Fitting a minibinder to a hemerythrin-like protein

A helical surface that mixes nonpolar side chains with many arginines poses two chemical problems: a binder has to cover the nonpolar atoms closely, and it has to accommodate the charges beside them. Here that surface belonged to a hemerythrin-like domain-containing protein from Nocardioides.

Target sequence: MTHSMAPLEGVPTVSTGEELSELLRTQHVELRKMLCRLPLLHHAAREDVFLVTRRLLAVHLQLESVLLLPRLGTMPEHFRFDREVEAAEAQGMESIDFDAAQARVGVAFLRHVGLEEALPLTGPLTERERDVVAEALRLWDGSGDVYLGGTWVEMVAAVTEQLADEG

Starting binder, 66 residues: MFFHKEIRRFLVNAVKDFVRRRESENGEEEREDLEMLLSFFAVEFDDPGIKRLVRRLLRAIERFFR

Computed backbone of the complex, before any changes:
Amino acid sequence: MTHSMAPLEGVPTVSTGEELSELLRTQHVELRKMLCRLPLLHHAAREDVFLVTRRLLAVHLQLESVLLLPRLGTMPEHFRFDREVEAAEAQGMESIDFDAAQARVGVAFLRHVGLEEALPLTGPLTERERDVVAEALRLWDGSGDVYLGGTWVEMVAAVTEQLADEG
Amino acid sequence: MFFHKEIRRFLVNAVKDFVRRRESENGEEEREDLEMLLSFFAVEFDDPGIKRLVRRLLRAIERFFR
């Protein structure tokens, strides 16, 4: 059976590092699309899309932190990426400098993707790891459980707490 | 067509920001990252105007960062 994020509602199907790698690649595609869309939006719509993109980024990055850091020993460009997201949220959606901040987020993201997708990720996931993936997929699919209105740091902390509760 | 103006504004501002902020010893890496972003937009938006803009910006970067 060919798997994608859309056909398997609520059922965890990621059981190996290879399958996790494919999930992460799928998330990278979706995030790239959202990041490209932001410059096209009128300022009034930009905040809503930025907040949703930020939530998805937080879920994606925290899933990687929980599962990949123990297996790989390092996470490429996470500190730079965190820095750039914080800088972008500080600019406000109508700021002339928002374009520049958002471009830096885009660069950090593209570099992160390039470095991460080159890393080998193999072998079975533990039951705990599978449960973390299942919760991350629930959060990714747009459940309303994660507060969107806080800062990046607060959002990351909330996502981390949710993923730890499944472990 | 009309997305061209918004994307042009974004990409030009991205280039200006990288040029303005290149004080780092990582200048070659930053140039490569900027070129990656520009090339990505040329592929993602299948539009001849965007592709021409990206080519012009890439040539300007090459001459500037030499």

All structures and binding outcomes were computed, and they reflect the predicted quality of the interface without experimental support. Each mutant was made from and compared with the reference, the best design so far, initially the starting binder.

1. Incorporating E29R+L37V was predicted to reduce affinity greatly. On binder helix 2, Glu29 had grazed target Arg80 and Arg111, and Leu37 had rested on target Ala103 and Val107. The mutant could not be placed reliably. Charge repulsion and a shortened nonpolar side chain were both plausible causes.

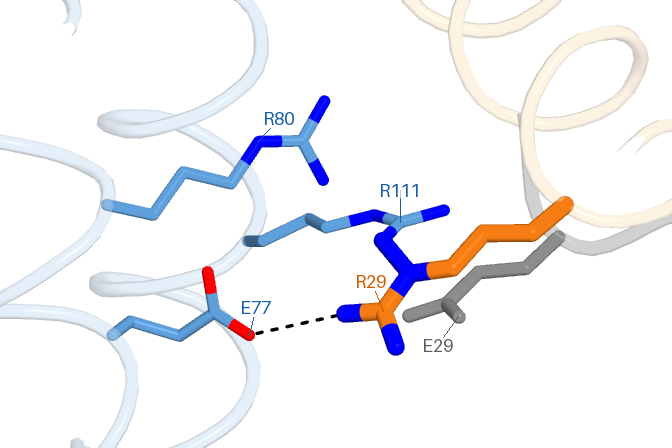
E29R near target Glu77, Arg80 and Arg111, with the old side chain gray, the new one orange and target residues blue. Throughout, dashed lines are the polar contacts of just the one model drawn; only those that persist from model to model count as bonds in the text.

2. R9W+M36N was flagged for a large drop in predicted affinity. Binder Arg9, on helix 1, had formed a salt bridge with target Asp99 and a hydrogen bond to the backbone of target Pro39. Binder Met36 had covered target Leu110 and Arg111. No dependable binding mode emerged, and either loss could have been responsible.

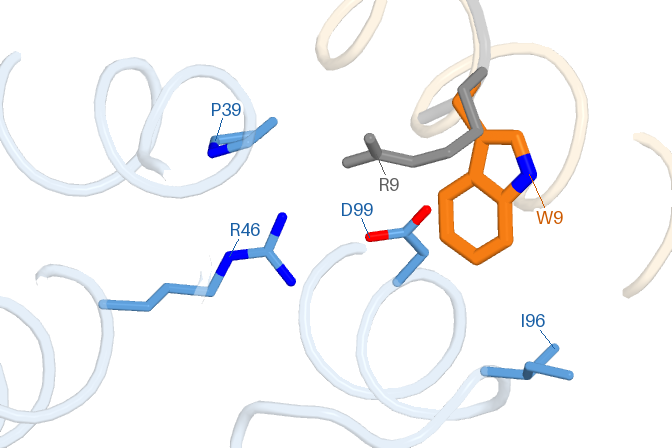
R9W, overlaid on the earlier design's pose, with target Pro39, Arg46, Ile96 and Asp99.

3. R9K, compared with the reference, produced looser predicted binding. Lysine kept the charge but made no lasting contact, and binder Asn13 lost its packing against target Asp99. Arginine's longer reach and multiple hydrogen-bond donors apparently mattered.

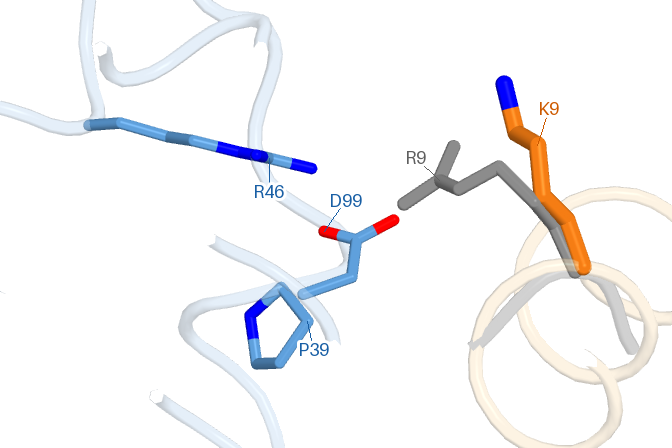
R9K with target Pro39, Arg46 and Asp99.

4. For F10I+F40E, modelled binding deteriorated sharply. Binder Phe10 had nestled among target Pro39, Asp99, Gln102 and Ala103, while binder Phe40 had lain against target Arg32, Cys36 and Leu110. No reliable complex was obtained, perhaps because removing both rings sacrificed too much nonpolar packing.

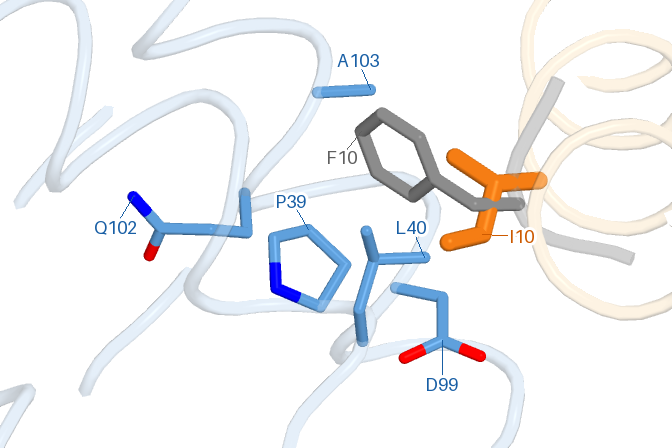
F10I with target Pro39, Leu40, Asp99, Gln102 and Ala103.

5. Incorporating E6G was predicted to boost affinity greatly, and this mutant became the reference. Glu6, on binder helix 1, had pressed against target Leu40, whereas glycine only brushed target Pro39. Binder Ile7 now reached that proline, and target Arg104 gained packing from binder Phe18 and a salt bridge from binder Glu30. Binder Phe3 left target Leu40, and binder Arg9 lost its bond to the target backbone. Removing a carboxylate from beside a leucine may have let the helices settle better.

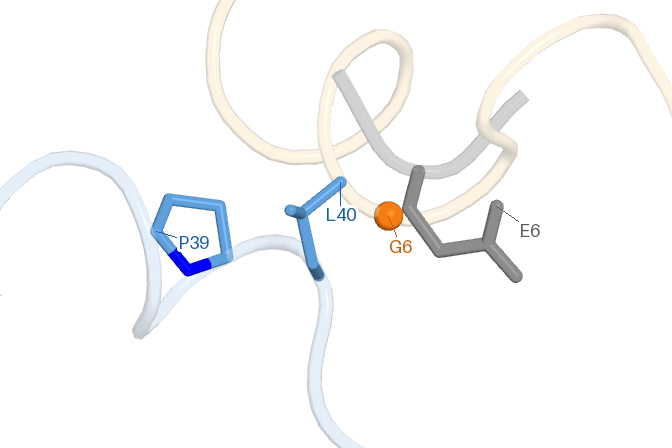
E6G with target Pro39 and Leu40.

6. F10Y+G49R registered a steep fall in computed affinity. It added a hydroxyl to the closely surrounded binder Phe10 and a charge on helix 3, where Gly49 had made no stable contact. Without a trustworthy model of the complex, the cause stayed open.

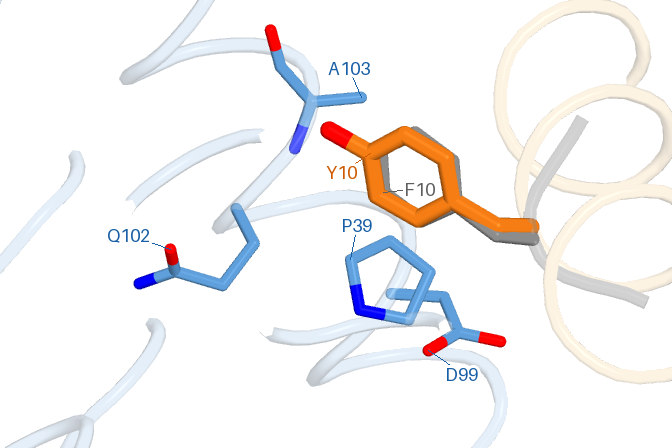
F10Y with target Pro39, Asp99, Gln102 and Ala103.

7. R21E, set against the reference, gave looser predicted binding. Arg21, on binder helix 1, had sat near the like charge of target Arg104, yet glutamate scarcely reached that arginine. Binder Phe18 gained contact with target Val107. These contacts did not explain the decline.

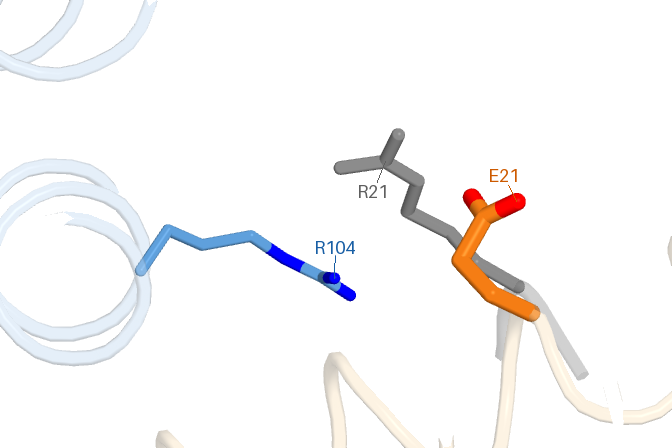
R21E with target Arg104.

8. For F40M+V43E, modelled binding improved, and both helix 2 replacements joined E6G in the reference. Met40 kept the ring's partners, target Arg32, Cys36 and Leu110, and its backbone hydrogen-bonded to that arginine. Glu43 formed a salt bridge with the same arginine, where Val43 had lacked a steady partner. Nearby, binder Leu37 shifted from target Val107 to Gly106. Flexible packing and charge pairing may both have helped, but neither replacement was tested alone.

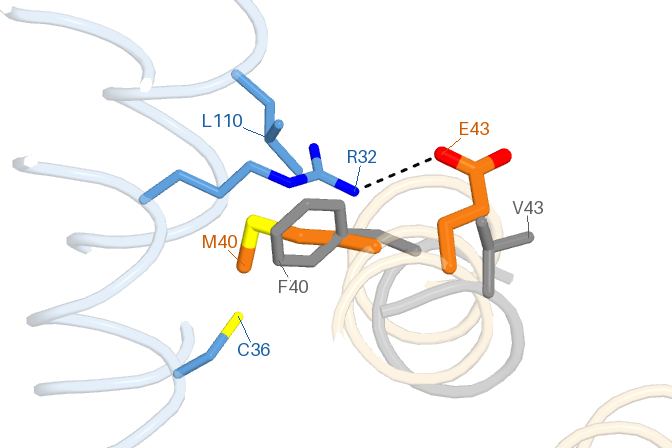
F40M+V43E with target Arg32, Cys36 and Leu110.

9. Incorporating F41I+E44S was predicted to reduce affinity. On binder helix 2, Phe41 had covered target Cys36 and Pro39, but isoleucine merely grazed the cysteine. Ser44 also touched only that cysteine, giving up glutamate's salt bridges to target Arg32 and Arg37. Both smaller side chains probably fell short of their partners.

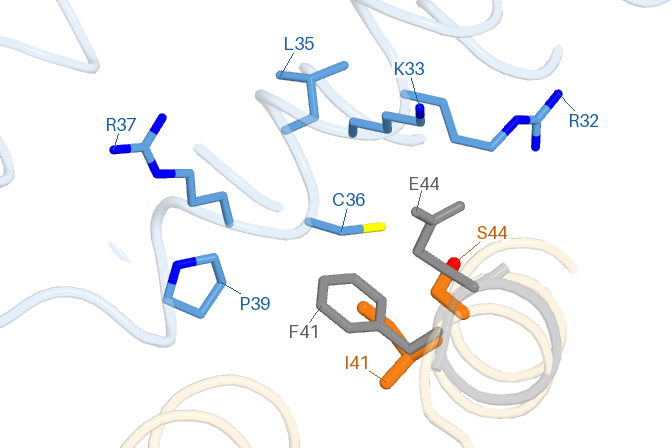
F41I+E44S with target Arg32, Lys33, Cys36, Arg37 and Pro39.

10. D17P+D33N was flagged for much lower predicted affinity. Binder Asp17 had paired with target Arg104, while proline made no stable contact and may have distorted helix 1. On helix 2, Asn33 traded aspartate's salt bridges with target Arg80 and Arg111 for a hydrogen bond to the latter. Lost charge pairing was a likely contributor.

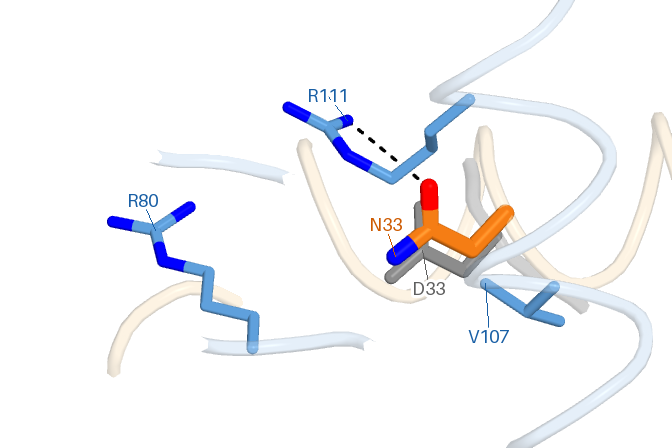
D33N with target Arg80, Val107 and Arg111.

11. A14T+E30M, compared with the reference, produced far looser modelled binding. Binder Thr14 pressed on target Ala103, which alanine had only brushed, and binder Met30 lost glutamate's salt bridge to target Arg104. Binder Phe18 also disengaged, and binder Asp33 parted from target Arg80, suggesting a disturbance across both helices.

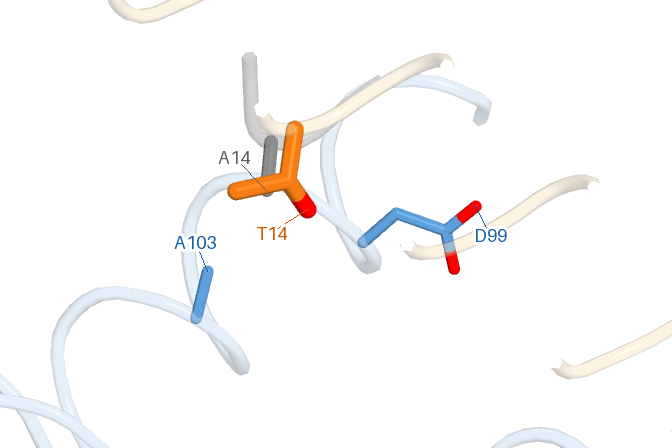
A14T with target Asp99 and Ala103.

12. For F3R+F10Y, predicted binding deteriorated. In a binder loop, Arg3 skimmed target Leu40, where Phe3 had no longer held steady contact. Binder Tyr10 kept phenylalanine's packing and added hydrogen bonds to the backbone of target Gln102 and Ala103, so the contacts alone offered no explanation.

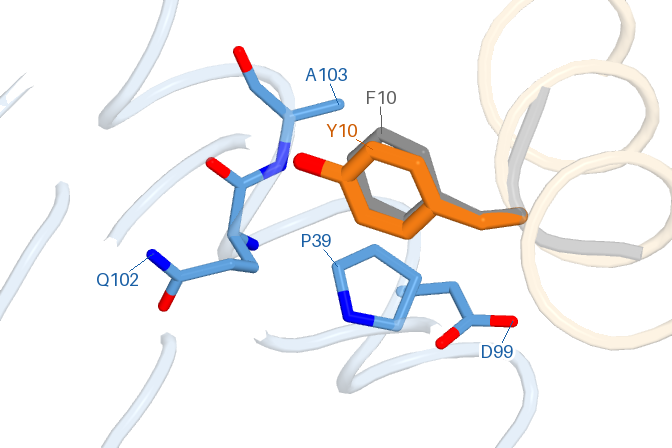
F10Y beside target Pro39, Asp99, Gln102 and Ala103.

13. Incorporating R21E+F45Y was predicted to reduce affinity. Binder Glu21 again hardly reached target Arg104. In the loop after helix 2, Tyr45 hydrogen-bonded to the backbone of target Cys36 but lost phenylalanine's contact with target Arg37, which also separated from binder Glu44. Since R21E had already been unfavorable alone, the tyrosine's share was unclear.

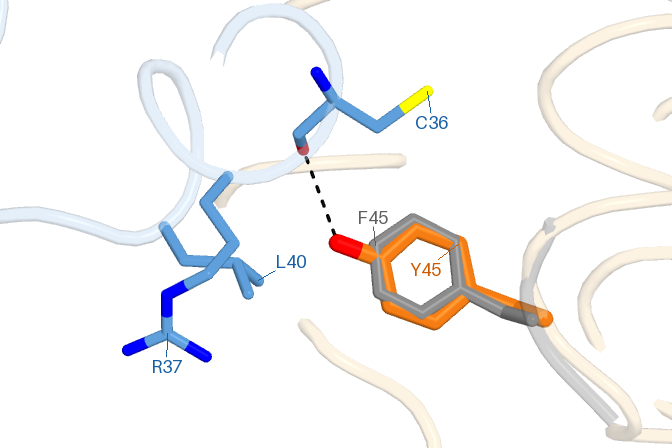
F45Y with target Cys36, Arg37 and Leu40.

14. F10Y alone registered a large drop in computed affinity. The binder's ring retained its neighbors and again gained hydrogen bonds to the backbone of target Gln102 and Ala103. No lost contact accounted for the result. Possibly, stripping water from the hydroxyl and fitting it into a tight space cost more than those bonds repaid.

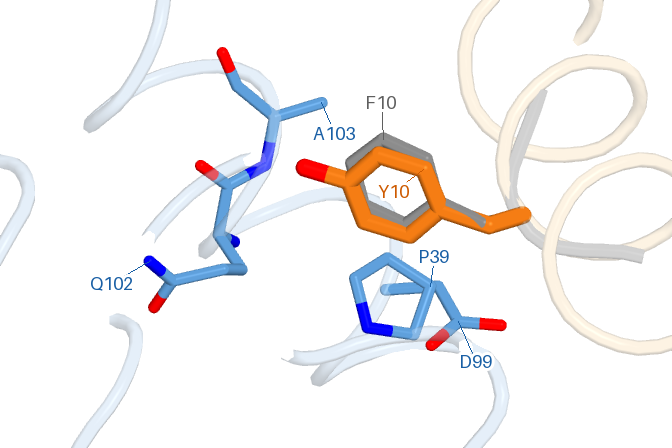
F10Y among target Pro39, Asp99, Gln102 and Ala103.

15. F10W+F18Y, set against the reference, gave far looser predicted binding. Both helix 1 rings kept their partners, with Tyr18 still on target Arg104 and Val107. However, binder Asn13 lost packing against target Asp99, and binder Glu30 lost its salt bridge. The larger rings may have displaced their neighbors.

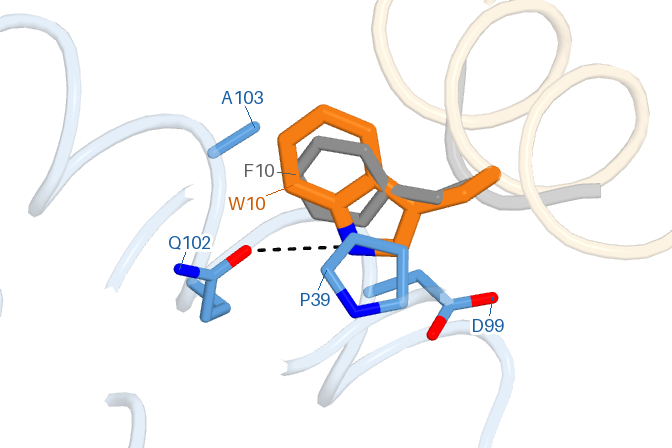
F10W with target Pro39, Asp99, Gln102 and Ala103.

16. For M36L, modelled binding persisted essentially unchanged, and the reference was kept. Met36, on binder helix 2, had touched target Leu110 and Arg111, while leucine touched only the arginine. The contact with target Leu110 therefore seemed dispensable at this position.

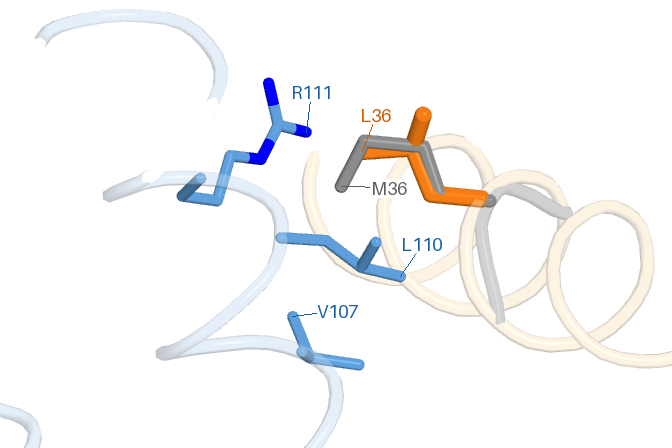
M36L with target Val107, Leu110 and Arg111.

17. Incorporating F18Y+D33E was predicted to leave affinity about the same, and neither replacement was retained. Binder Glu33 preserved the salt bridges to target Arg80 and Arg111, while binder Tyr18 kept target Arg104 but left Val107. Binder Glu29 and Glu30 lost their bridges to target Arg80 and Arg104, respectively, suggesting that these were secondary or compensated.

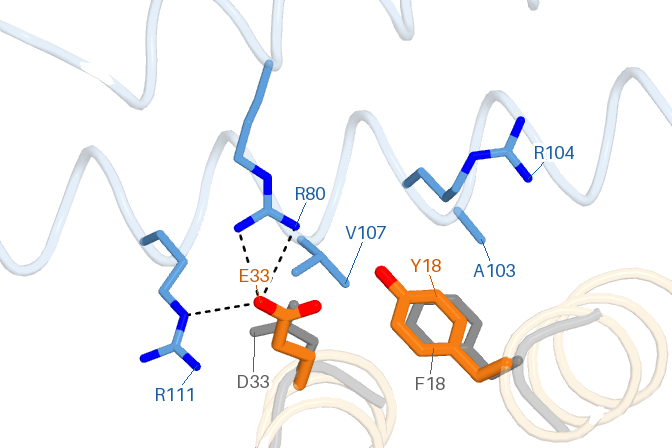
F18Y+D33E with target Arg80, Ala103, Arg104, Val107 and Arg111.

18. F3R came out flat in predicted affinity and was not adopted. Neither side chain held steady contact from this binder loop, which pointed to tyrosine as the liability in F3R+F10Y.

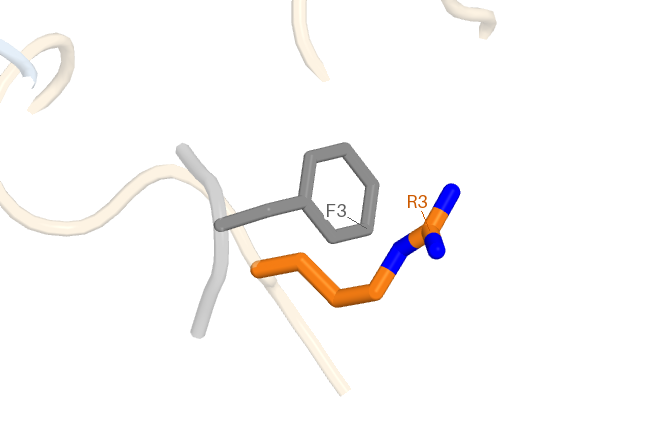
F3R, with no target residue near enough to draw.

19. F45Y, compared with the reference, produced far looser predicted binding. Binder Tyr45 again bonded to the backbone of target Cys36 and left target Arg37. Binder Glu44 lost its salt bridge to that arginine, and binder Glu30 its bridge to target Arg104. The new bond may have come at the expense of a better arrangement, although the contacts did not explain why R21E+F45Y had suffered less.

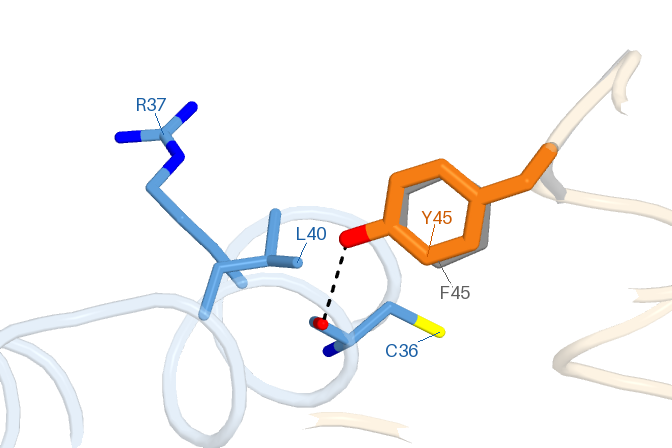
F45Y beside target Cys36, Arg37 and Leu40.

The best design overall was E6G+F40M+V43E, with a confidently modelled interface and far better predicted binding than the start.

Final sequence: MFFHKGIRRFLVNAVKDFVRRRESENGEEEREDLEMLLSMFAEEFDDPGIKRLVRRLLRAIERFFR

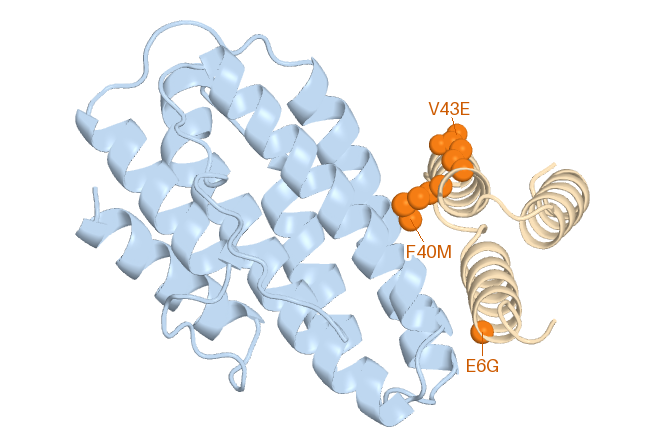
The final complex, with the target pale blue, the binder pale orange and side chains differing from the start as orange spheres.

The predictions favored a nonpolar binder face bordered by acidic residues. On helix 1, they preferred glycine to glutamate at position 6, arginine at 9 to reach target Asp99, and phenylalanine at 10 between target Pro39 and Ala103. Binder Leu37, Met40, Phe41 and Phe45 extended the nonpolar face. Acids at binder positions 17, 33, 43 and 44 met the target's arginines, although their support, like that for positions 37, 40 and 41, came from paired replacements. Binder position 3 tolerated arginine, 36 tolerated leucine, and 33 accepted glutamate alongside F18Y.

The predictions disfavored hydroxyls on the binder's rings at 10 and 45, lysine at 9, glutamate at 21, and combinations that removed interface acids. Against this target, an added hydrogen bond or an apparently complementary charge was not enough by itself to improve predicted binding.